User: A tyrosine lies on a strand of phenol hydroxylase from Gammaproteobacteria, its backbone within reach of an antibody loop. What does this site ask of an antibody Fv?

Target: MGQRQTHDCYVHVTNRRADGFVEFDFSFGDADLYIEMILPEAAFEEFCTHNDAARISPEQAARWEAERQKWREGGL

Starting binder: VH: EVQLVESGGGLVQPGGSLRLSCAASGFGKEFFILHWVRQAPGKGLEWVAYIFEQLDMKDYADSVKGRFTISADTSKNTAYLQMNSLRAEDTAVYYCARNKGERRPRLTLRFDYWGQGTLVTVSS VL: DIQMTQSPSSLSASVGDRVTITCRASQDFALNRAWYQQKPGKAPKLLIYSRGKLHSGVPSRFSGSGSGTDFTLTISSLQPEDFATYYCQQNLFFKTTFGQGTKVEIK

Predicted structure:
Amino acid sequence: MGQRQTHDCYVHVTNRRADGFVEFDFSFGDADLYIEMILPEAAFEEFCTHNDAARISPEQAARWEAERQKWREGGL
Amino acid sequence: EVQLVESGGGLVQPGGSLRLSCAASGFGKEFFILHWVRQAPGKGLEWVAYIFEQLDMKDYADSVKGRFTISADTSKNTAYLQMNSLRAEDTAVYYCARNKGERRPRLTLRFDYWGQGTLVTVSS
Amino acid sequence: DIQMTQSPSSLSASVGDRVTITCRASQDFALNRAWYQQKPGKAPKLLIYSRGKLHSGVPSRFSGSGSGTDFTLTISSLQPEDFATYYCQQNLFFKTTFGQGTKVEIK
């Protein structure tokens, strides 16, 4: 009796490190909310599969980064 | 005002059970991850469990896996820790803790908020 | 799995001293590092998170630094209210590991 996620899940990879770890931002539902995360490559793929996570496009990432910068400066 | 309040601690014999509660108030609707952390008398901090209710994700420290169950009721903003088959080494102050999950679009996992703790004593 | 070694386990210092506490992690997760202060009978307080950001209300005499698997908490000029136990933290995904703690005592 598993329930499906009621939110879309997104990841944005920010760094694939030479030592095999992936740094990424994770969000669900509202794309303006992120958790900074790090996982080994295999665990990252498993996490994305488990949550049916979509990759955001470079254009979306640029918009989200611009919004984060405005939030940082104006959200004090 | 953000608050975490633990309850349910007490004295119990080995092999017994207790259910701890962590009532949260003042948090927004943004997703968050809630943790239980314990501290035996005179000892350091030991992570016990987490729950991320929105993703139906949870996990436990090896020392409690199979004996403890974490759960949440998001309609009551309350998390629970069901502790079964308790042992003397489970004696500790139990804290709930979570990150701040509001107004900022980006979170780094850390424990911004802690409750006051509830004491569990397992002794015959 | 994350392994954390915190040193020293205790130290004695005088008001005004510079104090450095070190953690060594088995893996470098700089984005997920934090330092906490705990006084007897109280819950821990967050001091430093991420790569050395000060939590709100934390005095500027506290700083965090480090590279790779080694990171430090520094108190530039110890004050009477800083006598406490300090813990480092690192996490992989949502699973968390604390250092063993460093008790800072008055000499």

Reply: Mutants offer clues, though every structure, and every verdict on whether binding rises, falls or holds, is computed rather than measured. HC and LC mark the binder's heavy and light chains, and unmarked residues are the target's. Numbering is sequential along each chain.

User: Do HC I33T, HC F52R and LC F29W give better affinity than the starting design has?

Reply: No, far poorer predicted affinity. HC F52 originally rests against F26 and F28, and LC F29 against F21 and I38, while HC I33 grazes I35. Putting a charge among phenylalanines may be costly, but the mutant has no reliable pose to confirm that.

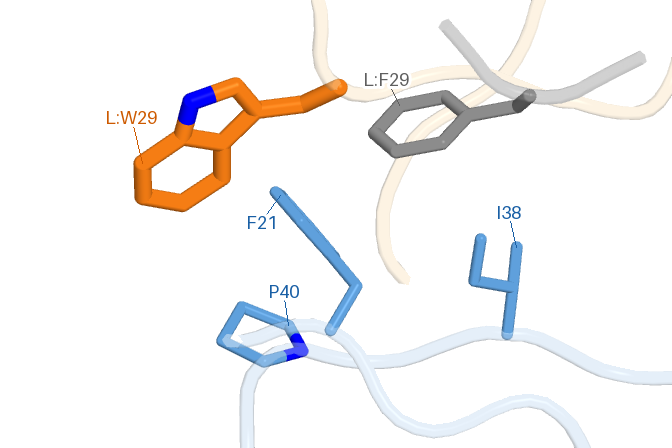
LC F29W is overlaid on the earlier pose near F21, I38 and P40, with the old side chain gray, the new orange and target residues blue. The close-ups each come from a single predicted structure, whose polar contacts are dashed; a bond that most other predictions lack is treated as absent in the text.

User: Evaluate the effect of HC G105 and LC Y92, introduced by HC P105G and LC L92Y.

Reply: Predicted affinity increases, making this the running best. HC 105 trades proline's contact with W71 for backbone hydrogen bonds to D32 and Y34, plausibly because glycine adds flexibility and a backbone NH. LC Y92 keeps L39 and also reaches P40. Either mutation could be responsible.

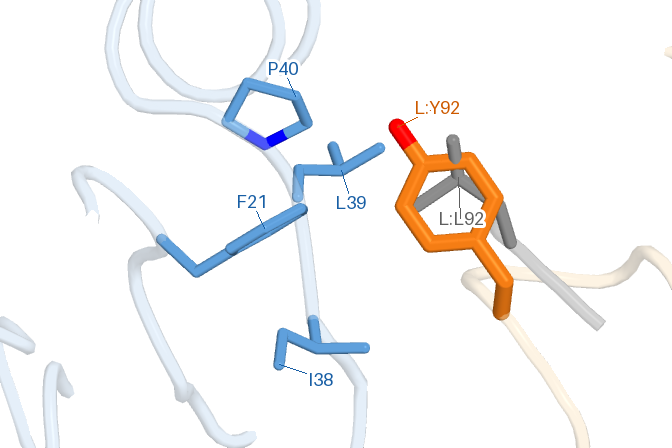
LC L92Y is shown with F21, I38, L39 and P40.

User: Do HC R106K and LC D28H compromise binding relative to the running best?

Reply: Yes, they are predicted to weaken it. HC R106 forms salt bridges with D25 and E36, and LC D28 has a backbone hydrogen bond to R17. The mutant cannot be placed confidently, so the cause stays open.

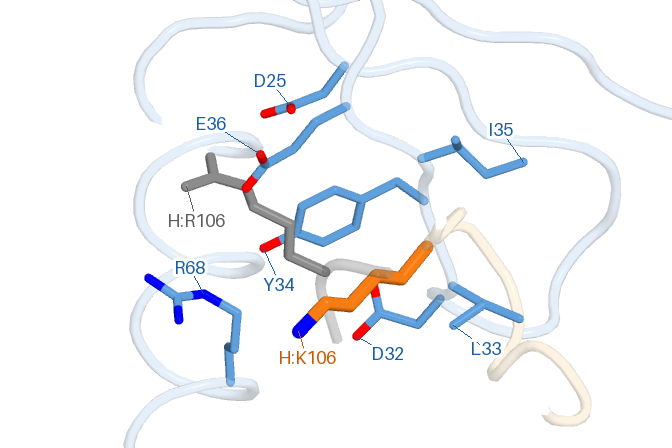
HC R106K is overlaid on the earlier pose near D25, Y34, E36 and R68.

User: Do HC Q54M and HC R106M improve affinity?

Reply: No, computed affinity is about equal. HC 54 still touches F28. HC M106 loses the salt bridges but lies against Y34, E36 and W71, while HC F31 leaves I35. Relief from repulsion by R68 may offset the lost bridges.

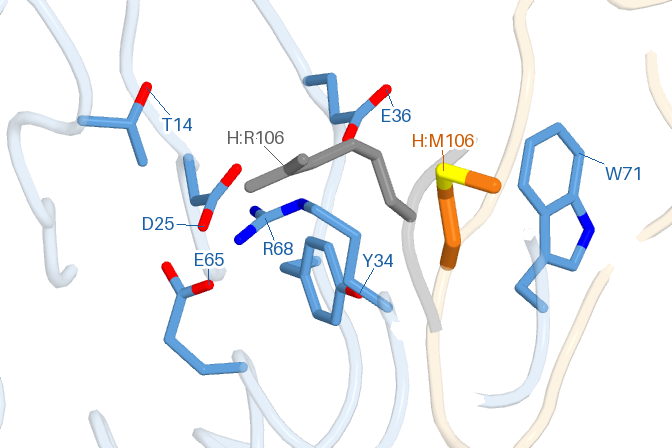
HC R106M is shown with D25, Y34, E36, R68 and W71.

User: How do LC F29Y and LC L31E affect affinity?

Reply: No discernible effect is predicted. LC Y29 keeps F21 but loses I38, and LC E31 leaves E23, as like charges might. New contacts from HC L55 and HC M57 to H50 may compensate.

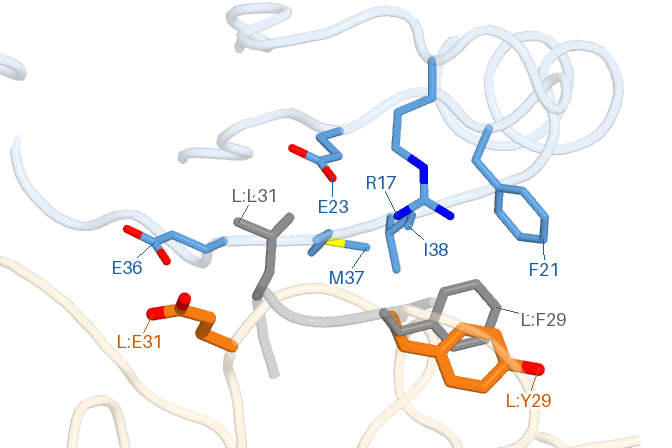
LC F29Y and LC L31E appear with F21, E23 and I38.

User: Do HC R104S, LC L31N and LC F93I compromise binding?

Reply: No, modelled binding matches the running best, which stays unchanged. HC 104 loses its salt bridge to E67, LC 31 moves from E23 to I38, and LC 93 keeps L39 and F47 but drops M37. Gains elsewhere, including a salt bridge from LC D28 to R17, may balance this.

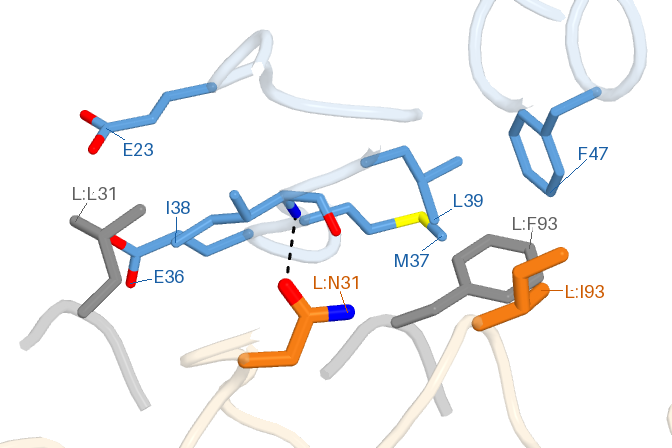
LC F93I and LC L31N appear with E23, M37, I38, L39 and F47.

User: Do HC L55I, LC L31K and LC N32Q give better affinity?

Reply: Yes, better predicted affinity, and all three carry forward. LC K31 turns simple packing against E23 into a salt bridge, and the longer LC Q32 hydrogen-bonds to the backbone of E36. HC I55 stays on F26 and F28, exchanging N51 for a backbone hydrogen bond to H50. Each looks useful, but none is tested alone.

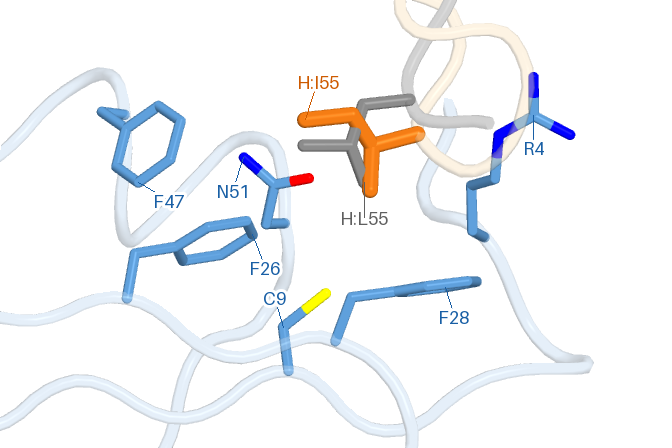
HC L55I is shown with F26, F28, F47 and N51.

User: Evaluate HC I55A, HC G105V and HC R106T.

Reply: Predicted affinity decreases. HC A55 retains only F28, probably being too short to span both phenylalanines. HC V105 loses the backbone bonds to D32 and Y34, perhaps because its branching crowds the loop. HC T106 lies along the strand without salt bridges.

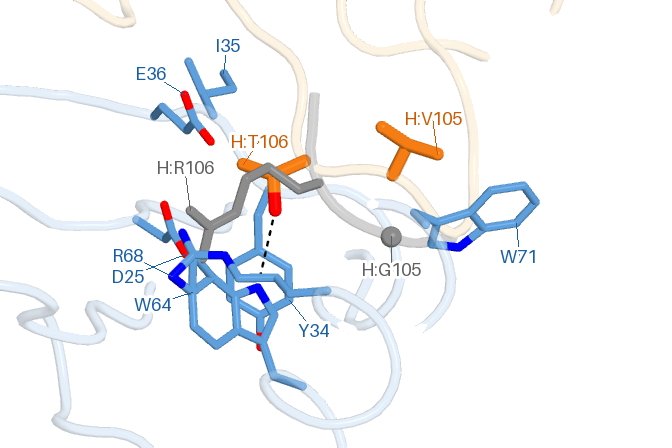
HC R106T and HC G105V appear with D25, Y34, E36 and W71.

User: Do HC E53T, HC I55V and LC K31N compromise binding?

Reply: Yes, severely, according to the prediction. HC V55 loses F26 and H50, and neutral LC N31 gives up the E23 salt bridge. HC 53 has no stable contact either way. The binder shifts, and HC F31, HC F52 and HC Q54 each lose packing, suggesting that the damage spreads across the hydrophobic patch.

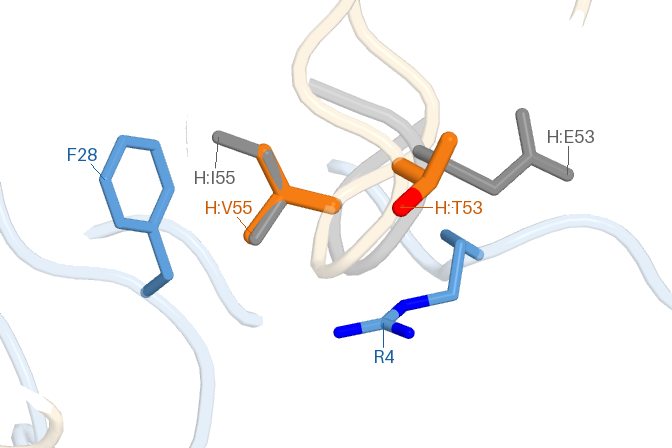
HC I55V and HC E53T appear near R4 and F28, with the old binder overlaid on the new pose.

User: Do HC F31G, LC K53I and LC F94Y give better affinity?

Reply: No, much poorer computed affinity. HC F31 covers F28, L33 and I35, whereas glycine only brushes L33. LC 53 loses W71, LC 94 loses M37, and the pose moves. Removing a ring from a nonpolar surface is a likely cost, though the other mutations may share the blame.

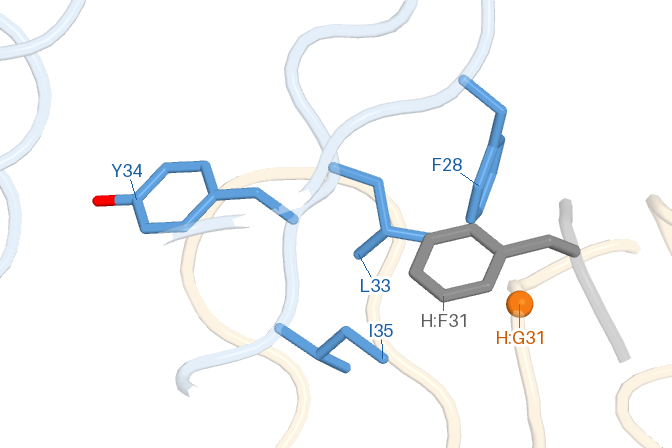
HC F31G is shown with F28, L33, Y34 and I35.

User: What effect do HC R104Y, LC K53N and LC F94Y have?

Reply: Predicted affinity falls sharply. The original residues touch D32, W71 and M37, respectively, and no trustworthy pose emerges for the mutant. LC F94Y now features in two large losses, so its hydroxyl may be unwelcome near M37, but both mutants also replace LC K53.

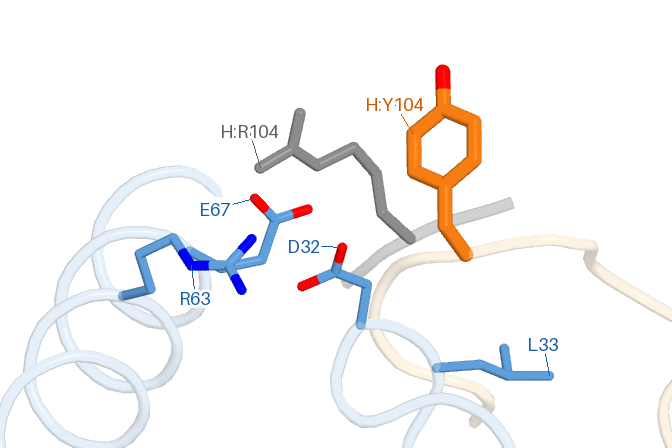
HC R104Y is shown with D32, L33, R63 and E67.

User: Do HC Q54W, HC D56Q and LC Y92V compromise binding?

Reply: Yes, modelled binding weakens. HC W54 touches F28 as glutamine does, and HC 56 stays marginal. LC V92 loses L39 and P40 and scarcely reaches I38. HC F31 also loses I35 and HC F52 loses F26, possibly because the bulky tryptophan disturbs its neighbours.

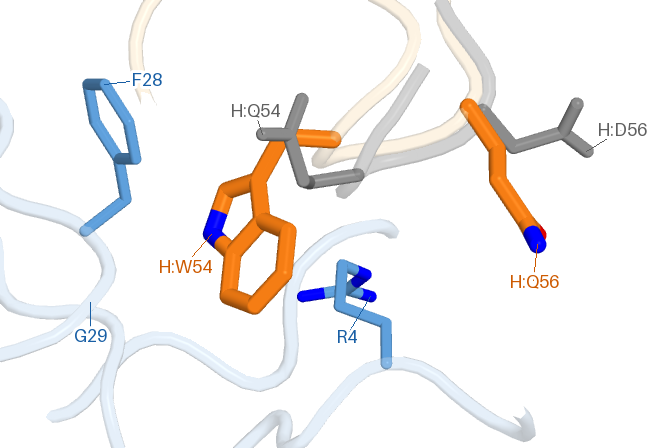
HC D56Q and HC Q54W appear with R4, F28 and G29.

User: Do HC I55F, HC M57L and HC G105E improve affinity?

Reply: No, poorer affinity is expected. HC F55 adds C9 and N51 but loses its bond to H50. HC L57 also loses H50 and only skims F47, perhaps lacking methionine's reach. HC E105 keeps the backbone bonds, so these do not strictly require glycine.

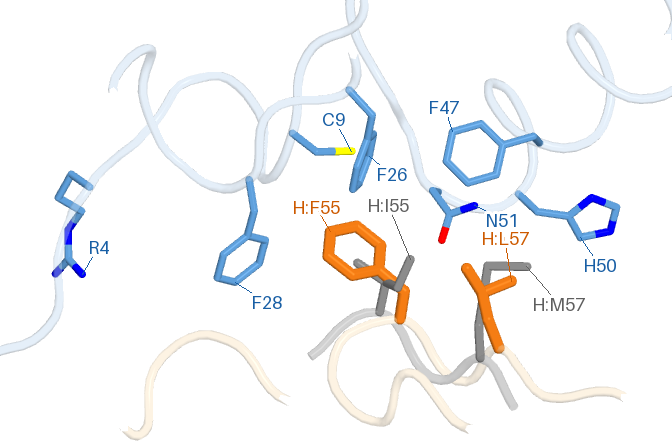
HC I55F and HC M57L appear with F26, F28, F47 and H50.

User: Evaluate HC R106G and LC D28Q.

Reply: Computed affinity decreases. LC Q28 preserves the bond to R17, but HC G106 loses its salt bridges and nearly all its packing. Neighbouring HC G105 also lets go of D32 and Y34, suggesting that consecutive glycines leave the loop too loose.

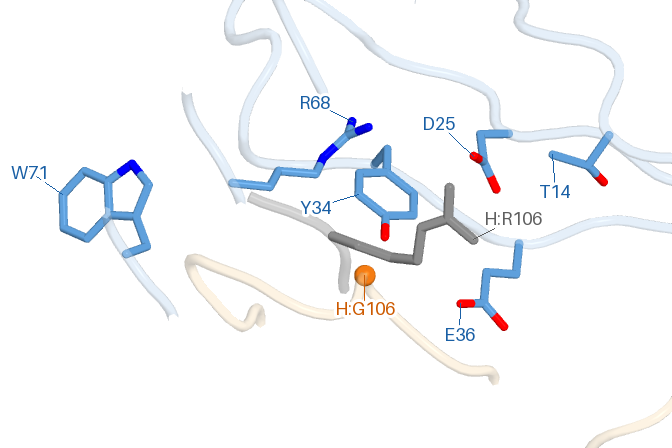
HC R106G is shown with D25, Y34, E36 and R68.

User: Do HC I33V, HC R106S and LC K53R compromise binding?

Reply: No, predicted binding matches the running best, so they are not adopted. HC 33 loses a faint contact with I35, and LC R53 only grazes W71. HC S106 rests on Y34 and hydrogen-bonds to E36, so a small polar side chain can apparently stand in for arginine.

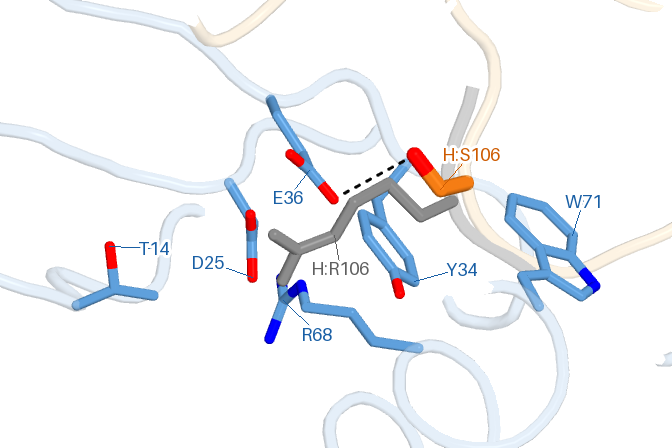
HC R106S is shown with D25, Y34, E36 and W71.

User: Do HC G101K, HC L107I and LC F29L give better affinity?

Reply: Yes, predicted affinity improves, giving a new running best. HC I107 gains packing against L33 and I35, keeping its backbone bond to Y34 but not E36. Isoleucine's preference for strands may help, though its effect is not isolated. HC K101 makes no lasting contact, and LC L29 keeps F21 and I38. Elsewhere, HC D56 bonds to H50, LC Q32 loses its E36 bond, and LC Y92 leaves L39 and P40.

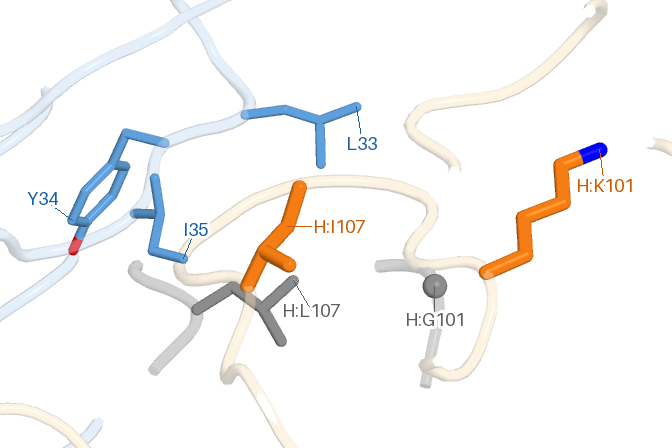
HC L107I and HC G101K appear with L33, Y34 and I35.

User: Evaluate HC R106K, LC Y92L and LC F93G.

Reply: Predicted affinity increases, and these carry forward. HC K106 retains Y34 and the E36 salt bridge. LC G93 gives up packing on M37, L39 and F47, while LC L92 leaves F21 and adds a backbone hydrogen bond with I38. The pose shifts, so removing the ring may let that loop approach the strand. HC R106K also appears in an earlier loss, suggesting that its companions matter.

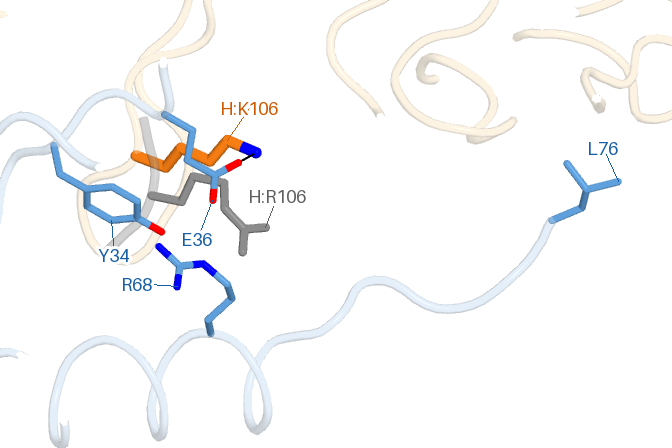
HC R106K is shown with Y34, E36, R68 and L76.

User: Which design is best overall?

Reply: This last mutant, whose predicted binding is far better than the starting design's, with moderate confidence in the interface. It carries HC L55I, G101K, P105G, R106K and L107I, plus LC F29L, L31K, N32Q and F93G. LC 92 is back to leucine.

Final binder: VH: EVQLVESGGGLVQPGGSLRLSCAASGFGKEFFILHWVRQAPGKGLEWVAYIFEQIDMKDYADSVKGRFTISADTSKNTAYLQMNSLRAEDTAVYYCARNKKERRGKITLRFDYWGQGTLVTVSS VL: DIQMTQSPSSLSASVGDRVTITCRASQDLAKQRAWYQQKPGKAPKLLIYSRGKLHSGVPSRFSGSGSGTDFTLTISSLQPEDFATYYCQQNLGFKTTFGQGTKVEIK

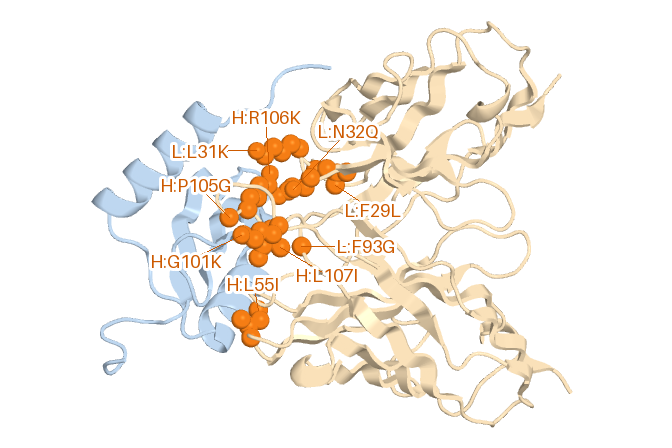
The whole complex shows the target pale blue, the binder pale orange and side chains changed from the start as orange spheres.

User: What does this target want from a binder?

Reply: The predictions favor backbone pairing along its strand: HC G105 and HC I107 with Y34, and LC L92 with I38. They also favor nonpolar cover for F26, F28, I35, M37 and F47, using rings at HC 31, HC 52 and LC 94, isoleucines at HC 55 and HC 107, and methionine at HC 57. Lysines at LC 31 and HC 106 suit the acidic patch, both ending up paired with E36, although HC 106 tolerates methionine or serine.

Since the mutations come in groups, the cautions are inferences. The predictions argue against shrinking HC 31 or HC 55, putting a charge at HC 52, placing glycine at HC 106, or combining tyrosine at LC 94 with loss of the positive charge at LC 53.